# A nanobody against an ArsR family transcriptional regulator

The starting design is a nanobody that sits mainly with its CDR2 against the strands and neighbouring loops of an ArsR family transcriptional regulator from Bacillota. All structures here are predicted, and the outcomes are computed from them rather than measured.

Target sequence: MWRNIGGVSVKKTLAITKALADENRLRIIMMVKDREACVCQIVEVIGNAPSTVSKHLSILKAAGLLDSYKQGRWIYYHRPARPSTAVEMALNFVFDSLKDSEVIAQDRLVGKVVCEQDPEELTKWQRER

Starting nanobody: QVQLVESGGGLVQPGRSLRLSCAASGYTVSDSAMAWYRQAPGKQRELVASIFITGVTDYADSVKGRFTISRDNGKNTVYLQMNSLKPEDTAVYYCNVFFNDYWGQGTQVTVSS

This is the structural model for those sequences.
Amino acid sequence: MWRNIGGVSVKKTLAITKALADENRLRIIMMVKDREACVCQIVEVIGNAPSTVSKHLSILKAAGLLDSYKQGRWIYYHRPARPSTAVEMALNFVFDSLKDSEVIAQDRLVGKVVCEQDPEELTKWQRER
Amino acid sequence: QVQLVESGGGLVQPGRSLRLSCAASGYTVSDSAMAWYRQAPGKQRELVASIFITGVTDYADSVKGRFTISRDNGKNTVYLQMNSLKPEDTAVYYCNVFFNDYWGQGTQVTVSS
């Protein structure tokens, strides 16, 4: 009985901490802090295979650390608009902890260029390389 | 320097409508997602509506079907059309550039008999 009560709270917290326990998922969180991005844009910045990036996004969304919307055939990811208290605290921890990270600064430089590209053309280029 | 100025608030009876405006200067409203937030006395600020760069909109469940966010690029202005207003819509309404530090000063909406 106690496990069901504590397990619900513990399980939700565990899902958040597990989702945060990956370098590339932290980079994705920082990438969409201030701007929406589609999978192709995230792939270009992170450098992982598209299927790997999609899995990261699924894990983050299931933990409540991202939201998404569809526009045409593309799915755009962004920080959650209405995070739970636990998610909000977790995101603020990541934002504050990584604000001066050299890796994040480099990601932002690449992201400025990538986010101005047409997702259709960027996806085509990625498939042909 | 970025400046957001909200207007259009006021005191209205339940069931009435108001249109809020958010005029931007030093920033182009089509360059990012834009949002309306509200804060009622004793409550935390909550997201009411957003309009993404692509034009896709999203709404809090409490306002869906009653509120409409829109953007007029020619006037560099974001709007919130609020229909069928309820007492629980009473709050200060703020315009915001999507999760950034660019906030307006707010406009008061009071829905009361």

Numbering is sequential along each chain and follows no antibody scheme. In CDR2, F52 rests against target E36, Y69 and H78, and I53 also meets E36. Binder T54 hydrogen-bonds to target Y69 and lies against Q71 and Y76, while binder V56 covers Y69 and Q71. Target R82 forms a salt bridge with binder D58 and touches framework L47. From CDR3, F99 reaches target R79.

## The aromatic contacts and their neighbours

Trial 1, F52Y/F99W, scores far above the starting design. Binder Y52 keeps the partners that phenylalanine had. W99 still meets target R79, but adds contact with H78 and a hydrogen bond from its own backbone to R79, and binder N100 now lies against target D34. The broader indole plausibly fills this site better, although the edits are not tested separately. Both are carried forward in the running best.

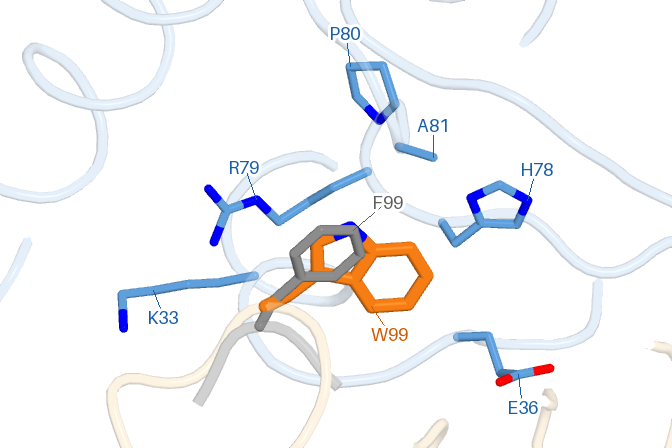
F99W near target H78 and R79, with the old side chain gray, the new one orange and target residues blue. Dashes in these pictures mark polar contacts in a single prediction; the description keeps to bonds found in a majority of the models.

Trial 2, T54I/D58F/N100L, scores far below the running best. The variant cannot be placed reliably on the target. Its hydrophobic side chains could not reproduce the former polar links to target Y69, R82 and the D34 backbone, and any of these losses may matter.

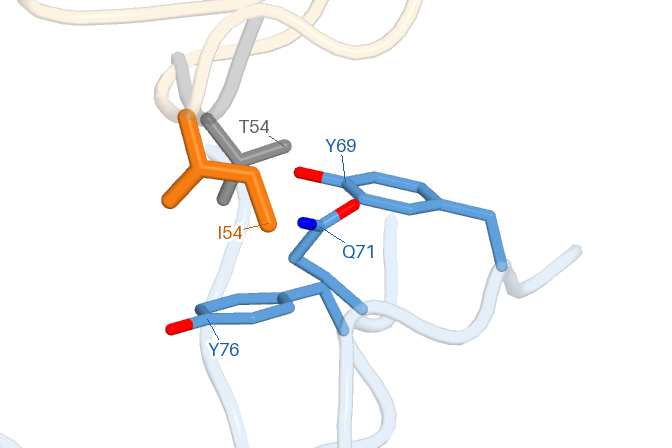
T54I beside target Y69, Q71 and Y76.

With D31S/V56I/W99F, trial 3 scores below the running best. Binder residue 31 gives up a marginal contact with target R35, and I56 keeps valine's partners. F99 still meets target H78 and R79 but lacks the backbone hydrogen bond, and binder L47 and N100 no longer rest on target A81 and D34. The smaller ring is a likely contributor.

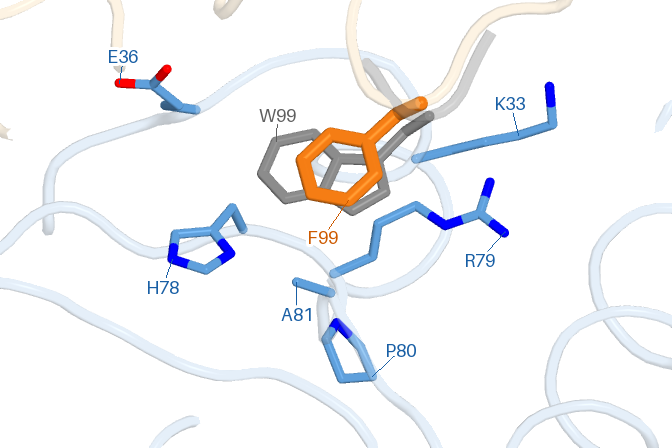
W99F near target E36, H78 and R79.

Trial 4 makes Y59R/W99Y/N100T and scores below the running best. Binder residue 59 stays at the fringe of target R82. Y99 hydrogen-bonds to target H78 and the R79 backbone but loses its packing against H78. T100 drops the bond to the target's D34 backbone, and binder L47 leaves target A81. The new hydrogen bonds apparently do not make up for these losses.

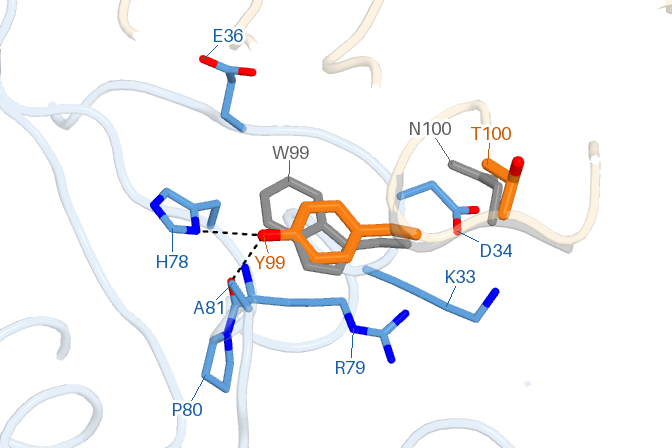
W99Y/N100T with target D34, H78 and R79.

In trial 5, I53H/W99L/N100H scores far below the running best. The replaced residues met target E36, H78, R79 and D34, so both CDR2 and CDR3 contacts are disturbed at once. No dependable binding mode emerges to show which edit matters most.

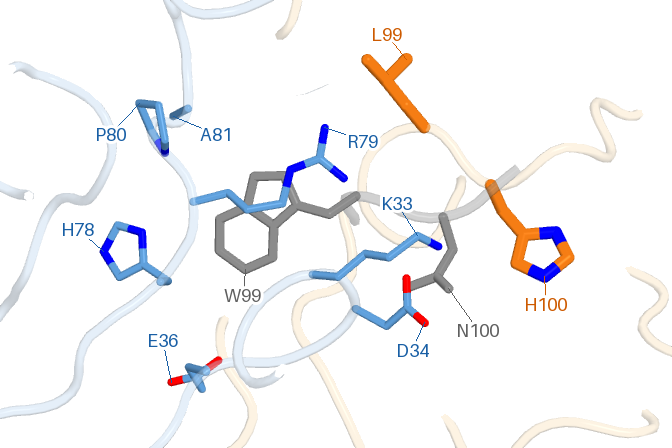
W99L/N100H near target D34, H78 and R79, with the variant laid onto the earlier design's pose.

## CDR2 along the target's strands

Trial 6, Y52K/I53N, scores far below the running best, and its placement is uncertain. Lysine might seem a natural partner for target E36, but it replaces a ring that also lay against Y69 and H78, while asparagine removes hydrophobic bulk next door. This patch seems to favor packing over an added opposite charge.

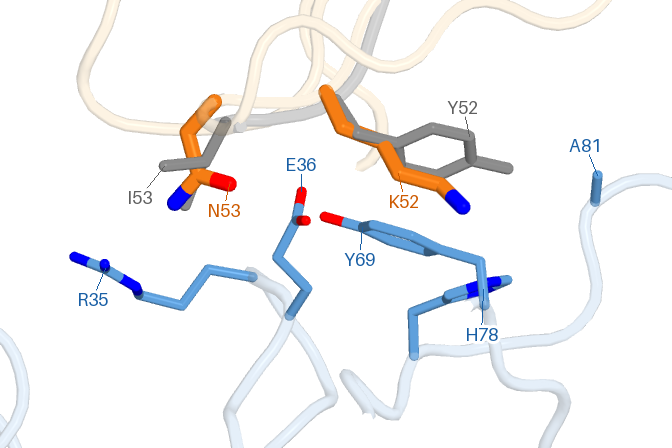
Y52K/I53N superimposed on the earlier design's pose, beside target E36, Y69 and H78.

The pair T54I/W99Y in trial 7 scores far below the running best, with no trustworthy arrangement of the complex. Binder Y99 was compatible with a defined pose in trial 4, so suspicion falls on I54, which has no hydroxyl to offer target Y69.

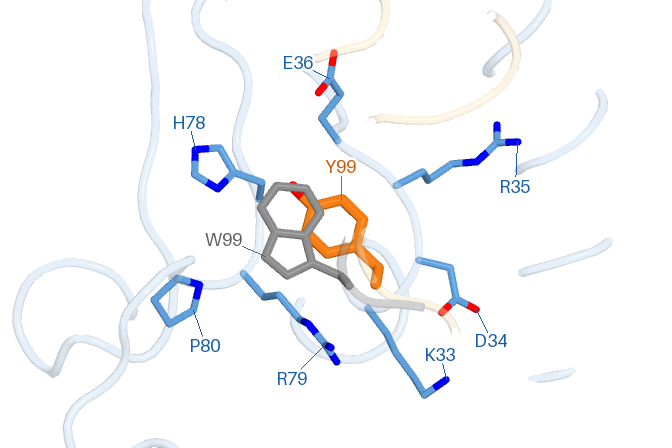
W99Y among target D34, E36, H78 and R79.

Trial 8 tries T54V/W99F, which scores far below the running best and leaves the pose unresolved. Binder F99 accompanied a smaller setback in trial 3. Valine has nearly the shape of threonine, with a methyl in place of the hydroxyl, which suggests that the hydrogen bond to target Y69 matters beyond simple fit.

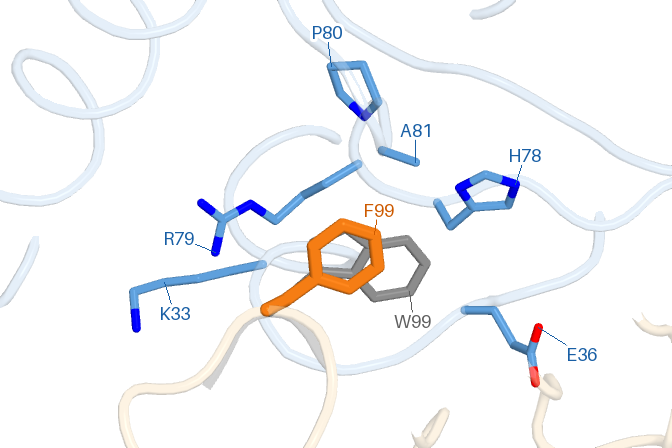
W99F beside target H78, R79 and P80.

For I53F/Y59L, trial 9 scores below the running best. Binder F53 keeps its backbone hydrogen bond and packing with target E36 and also reaches Y76, while L59 only grazes target R82. Binder N100 loses its packing against target D34. These mixed changes do not clearly explain the result.

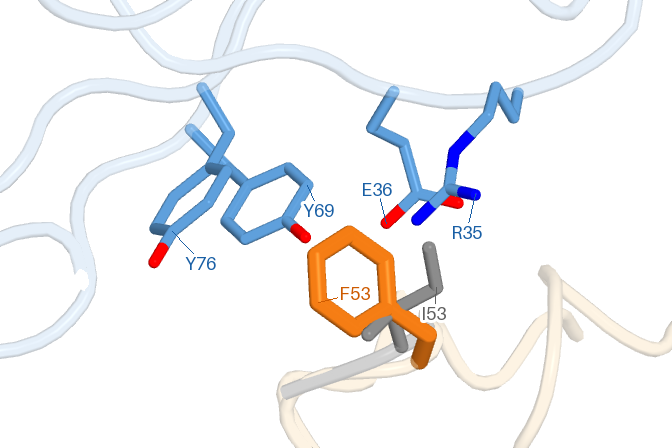
I53F near target E36, Y69 and Y76.

Trial 10, T54R/D58Y, scores far below the running best. It removes both the hydroxyl that bonded to target Y69 and the carboxylate that paired with target R82. The prediction settles on no clear pose, so replacement contacts cannot be judged.

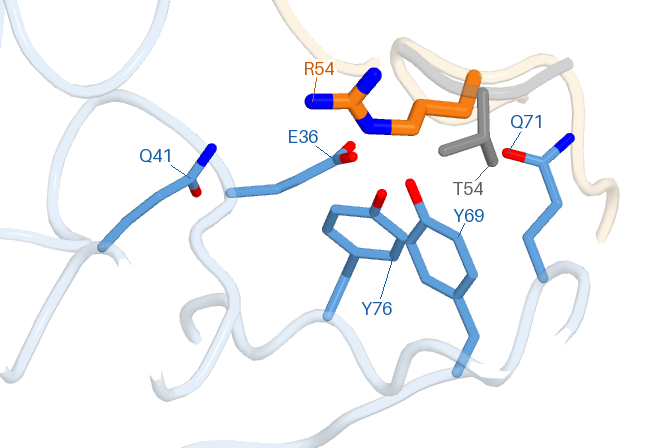
T54R with target E36, Y69, Q71 and Y76.

In trial 11, Y52M/D58E/Y59R scores far below the running best, and the docking is unreliable. Methionine lacks the flat ring that met target E36, Y69 and H78. Glutamate keeps the charge that suits target R82 but carries it one carbon farther out. Either could upset the fit, and an effect of binder R59 is not excluded.

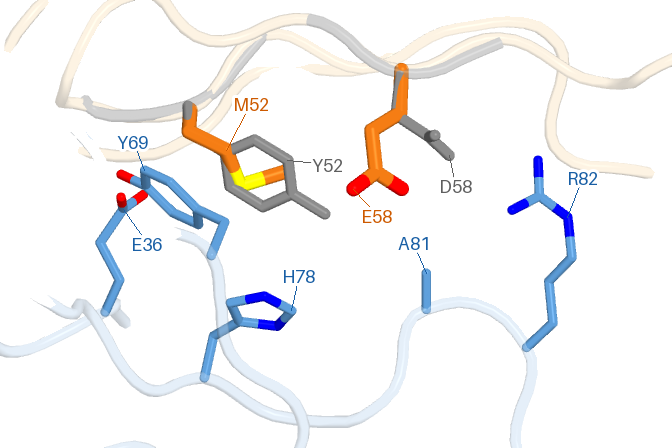
Y52M/D58E laid onto the earlier design's pose, near target Y69, H78 and R82.

Trial 12 combines A33P/T54R and scores far below the running best. Binder P33 remains peripheral. R54 forms a salt bridge with target E36 and a backbone hydrogen bond to Q71, and CDR3 gains contacts with target R79 and D34. However, the hydrogen bond to target Y69 disappears, as does the packing of binder Y52 on E36 and of binder N100 on D34. An attractive new salt bridge seems a poor exchange for that arrangement.

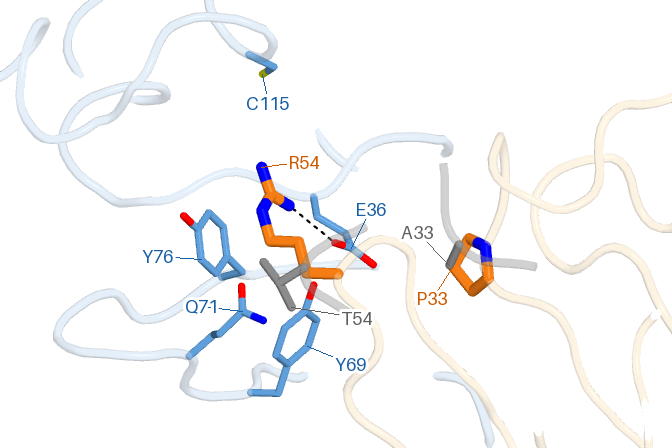
A33P/T54R near target E36, Y69, Q71 and Y76.

## The CDR2 loop and the rim of the interface

Trial 13, S32G/I53L/Y59I, scores above the running best. Binder L53 keeps the backbone hydrogen bond to target E36 while its side chain moves from E36 to Y76, and binder W99 now meets E36. G32 and I59 only brush the target. Leucine may fit better here, but Y76 contact alone is no explanation, since F53 made it too. All three edits are carried forward.

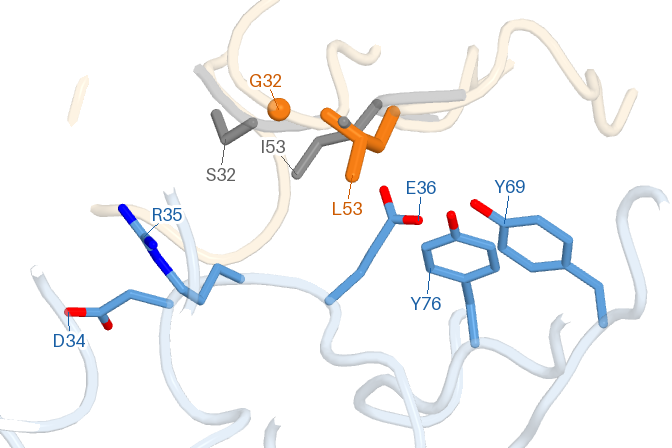
S32G/I53L with target D34, E36 and Y76.

With L53I/D58V, trial 14 scores far below the new running best and yields no credible pose. Isoleucine served at binder position 53 in earlier, well-placed designs, so the likelier cause is valine's inability to form the salt bridge with target R82.

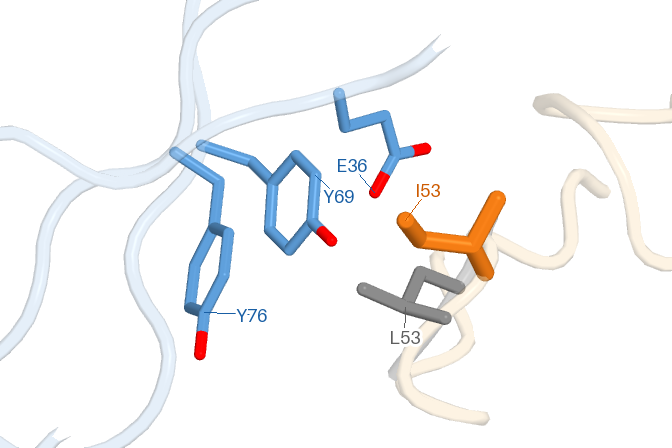
L53I beside target E36, Y69 and Y76.

Trial 15, T54W/D58W/F98I, scores far below the running best. Bulky indoles replace the small polar partners of target Y69 and R82, and binder residue 98 loses the ring that touched target A81. Crowding and lost polar bonds are both plausible, but the geometry is too uncertain to tell.

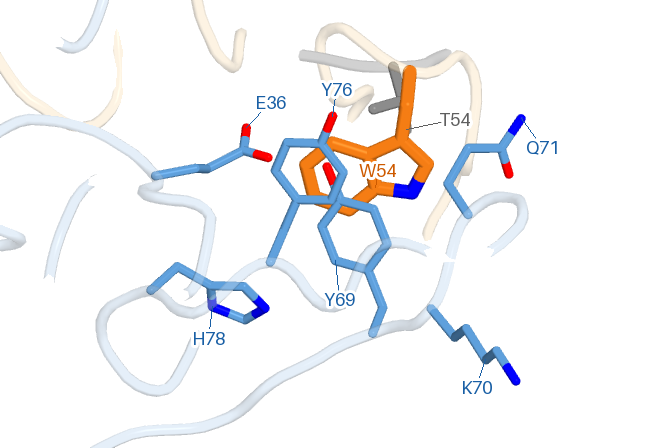
T54W superimposed on the earlier design's pose, among target Y69, Q71 and Y76.

In trial 16, Y52F/T54P scores far below the running best, without a reliable placement. Binder F52 had the same partners as Y52 in the starting design, which points toward the proline. It removes the hydroxyl that bonded to target Y69 and constrains the loop's backbone.

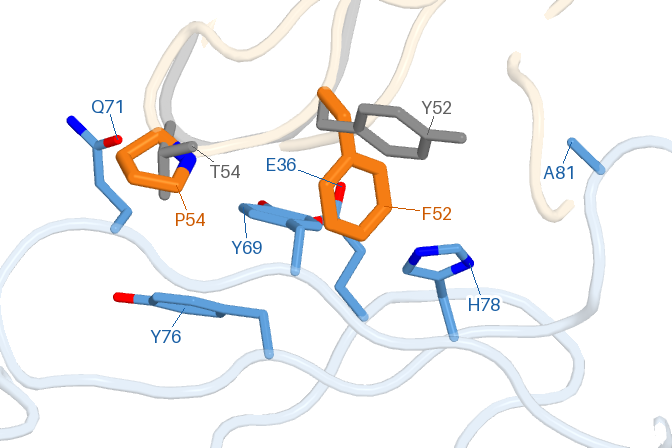
Y52F/T54P laid onto the earlier design's pose, near target E36, Y69, Q71 and H78.

Trial 17 makes V56P/F98A and scores above the running best. Binder V56 had come to touch only target Y69, whereas P56 meets Q71 as well. Binder T54 packs less against Y69 but keeps that hydrogen bond and gains one to Q71. A98 gives up contact with target A81, while binder W99 spreads onto target D34 and R35. Proline may steady CDR2, and alanine may give the indole room, but their effects cannot be separated. Both edits are kept.

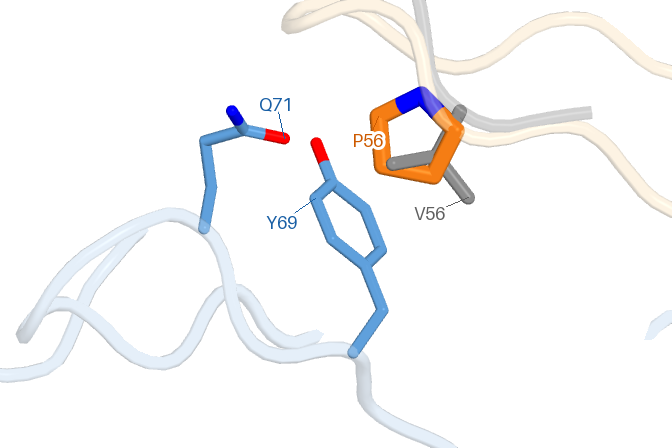
V56P beside target Y69 and Q71.

Trial 18, L53M/D58E/N100G, scores below the running best. Binder M53 keeps leucine's contacts and adds packing on target E36, but E58 loses the salt bridge to target R82 and G100 loses the bond to the target's D34 backbone. The nanobody shifts, bringing its Y27 and D31 against target D34 and R35. Binder L47 and W99 lose target A81 and D34 respectively, and binder T54 loses its bond to Q71. Negative charge alone appears insufficient at binder position 58.

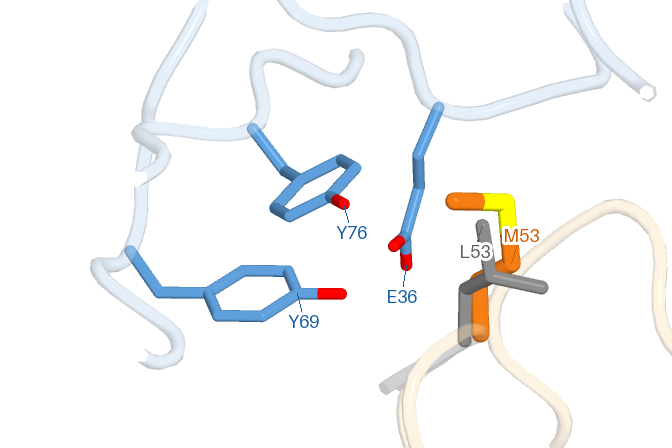
L53M near target E36, Y69 and Y76.

## The interface as a whole

The best design is that of trial 17. It carries S32G/F52Y/I53L/V56P/Y59I/F98A/F99W, scores far above the start and has a confidently predicted interface.

Final nanobody: QVQLVESGGGLVQPGRSLRLSCAASGYTVSDGAMAWYRQAPGKQRELVASIYLTGPTDIADSVKGRFTISRDNGKNTVYLQMNSLKPEDTAVYYCNVAWNDYWGQGTQVTVSS

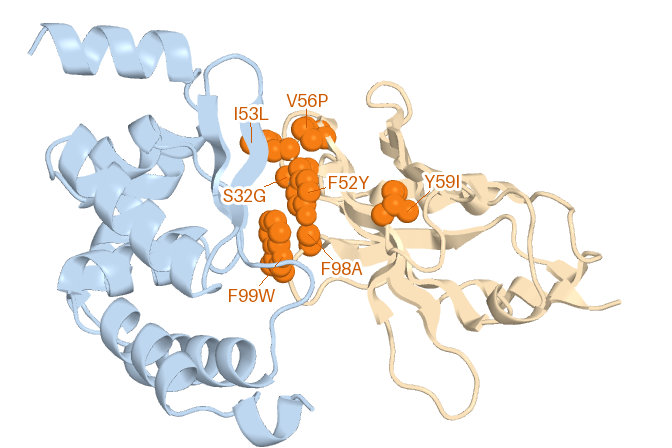
The final complex, with the target pale blue, the binder pale orange and side chains that differ from the start as orange spheres.

The predictions favor a CDR2 that combines close packing with short polar side chains. They prefer an aromatic ring at binder position 52 against target E36, Y69 and H78, leucine at 53 beside target Y76, and proline at 56 over target Y69 and Q71. Threonine at 54 supplies hydrogen bonds to that same pair, and aspartate at 58 pairs with target R82. In CDR3, they favor tryptophan at 99, spanning target D34 to E36, H78 and R79, and asparagine at 100 for the D34 backbone. Binder positions 32, 59 and 98 contribute little direct contact in this design.

The edits to avoid are those that replace binder T54 or D58, even with close relatives such as valine or glutamate, remove the ring at 52, shrink W99 or replace N100. Every variant with such an edit scores below its running best. Because the edits always come in combination, these preferences are inferred from recurring patterns in predicted binding.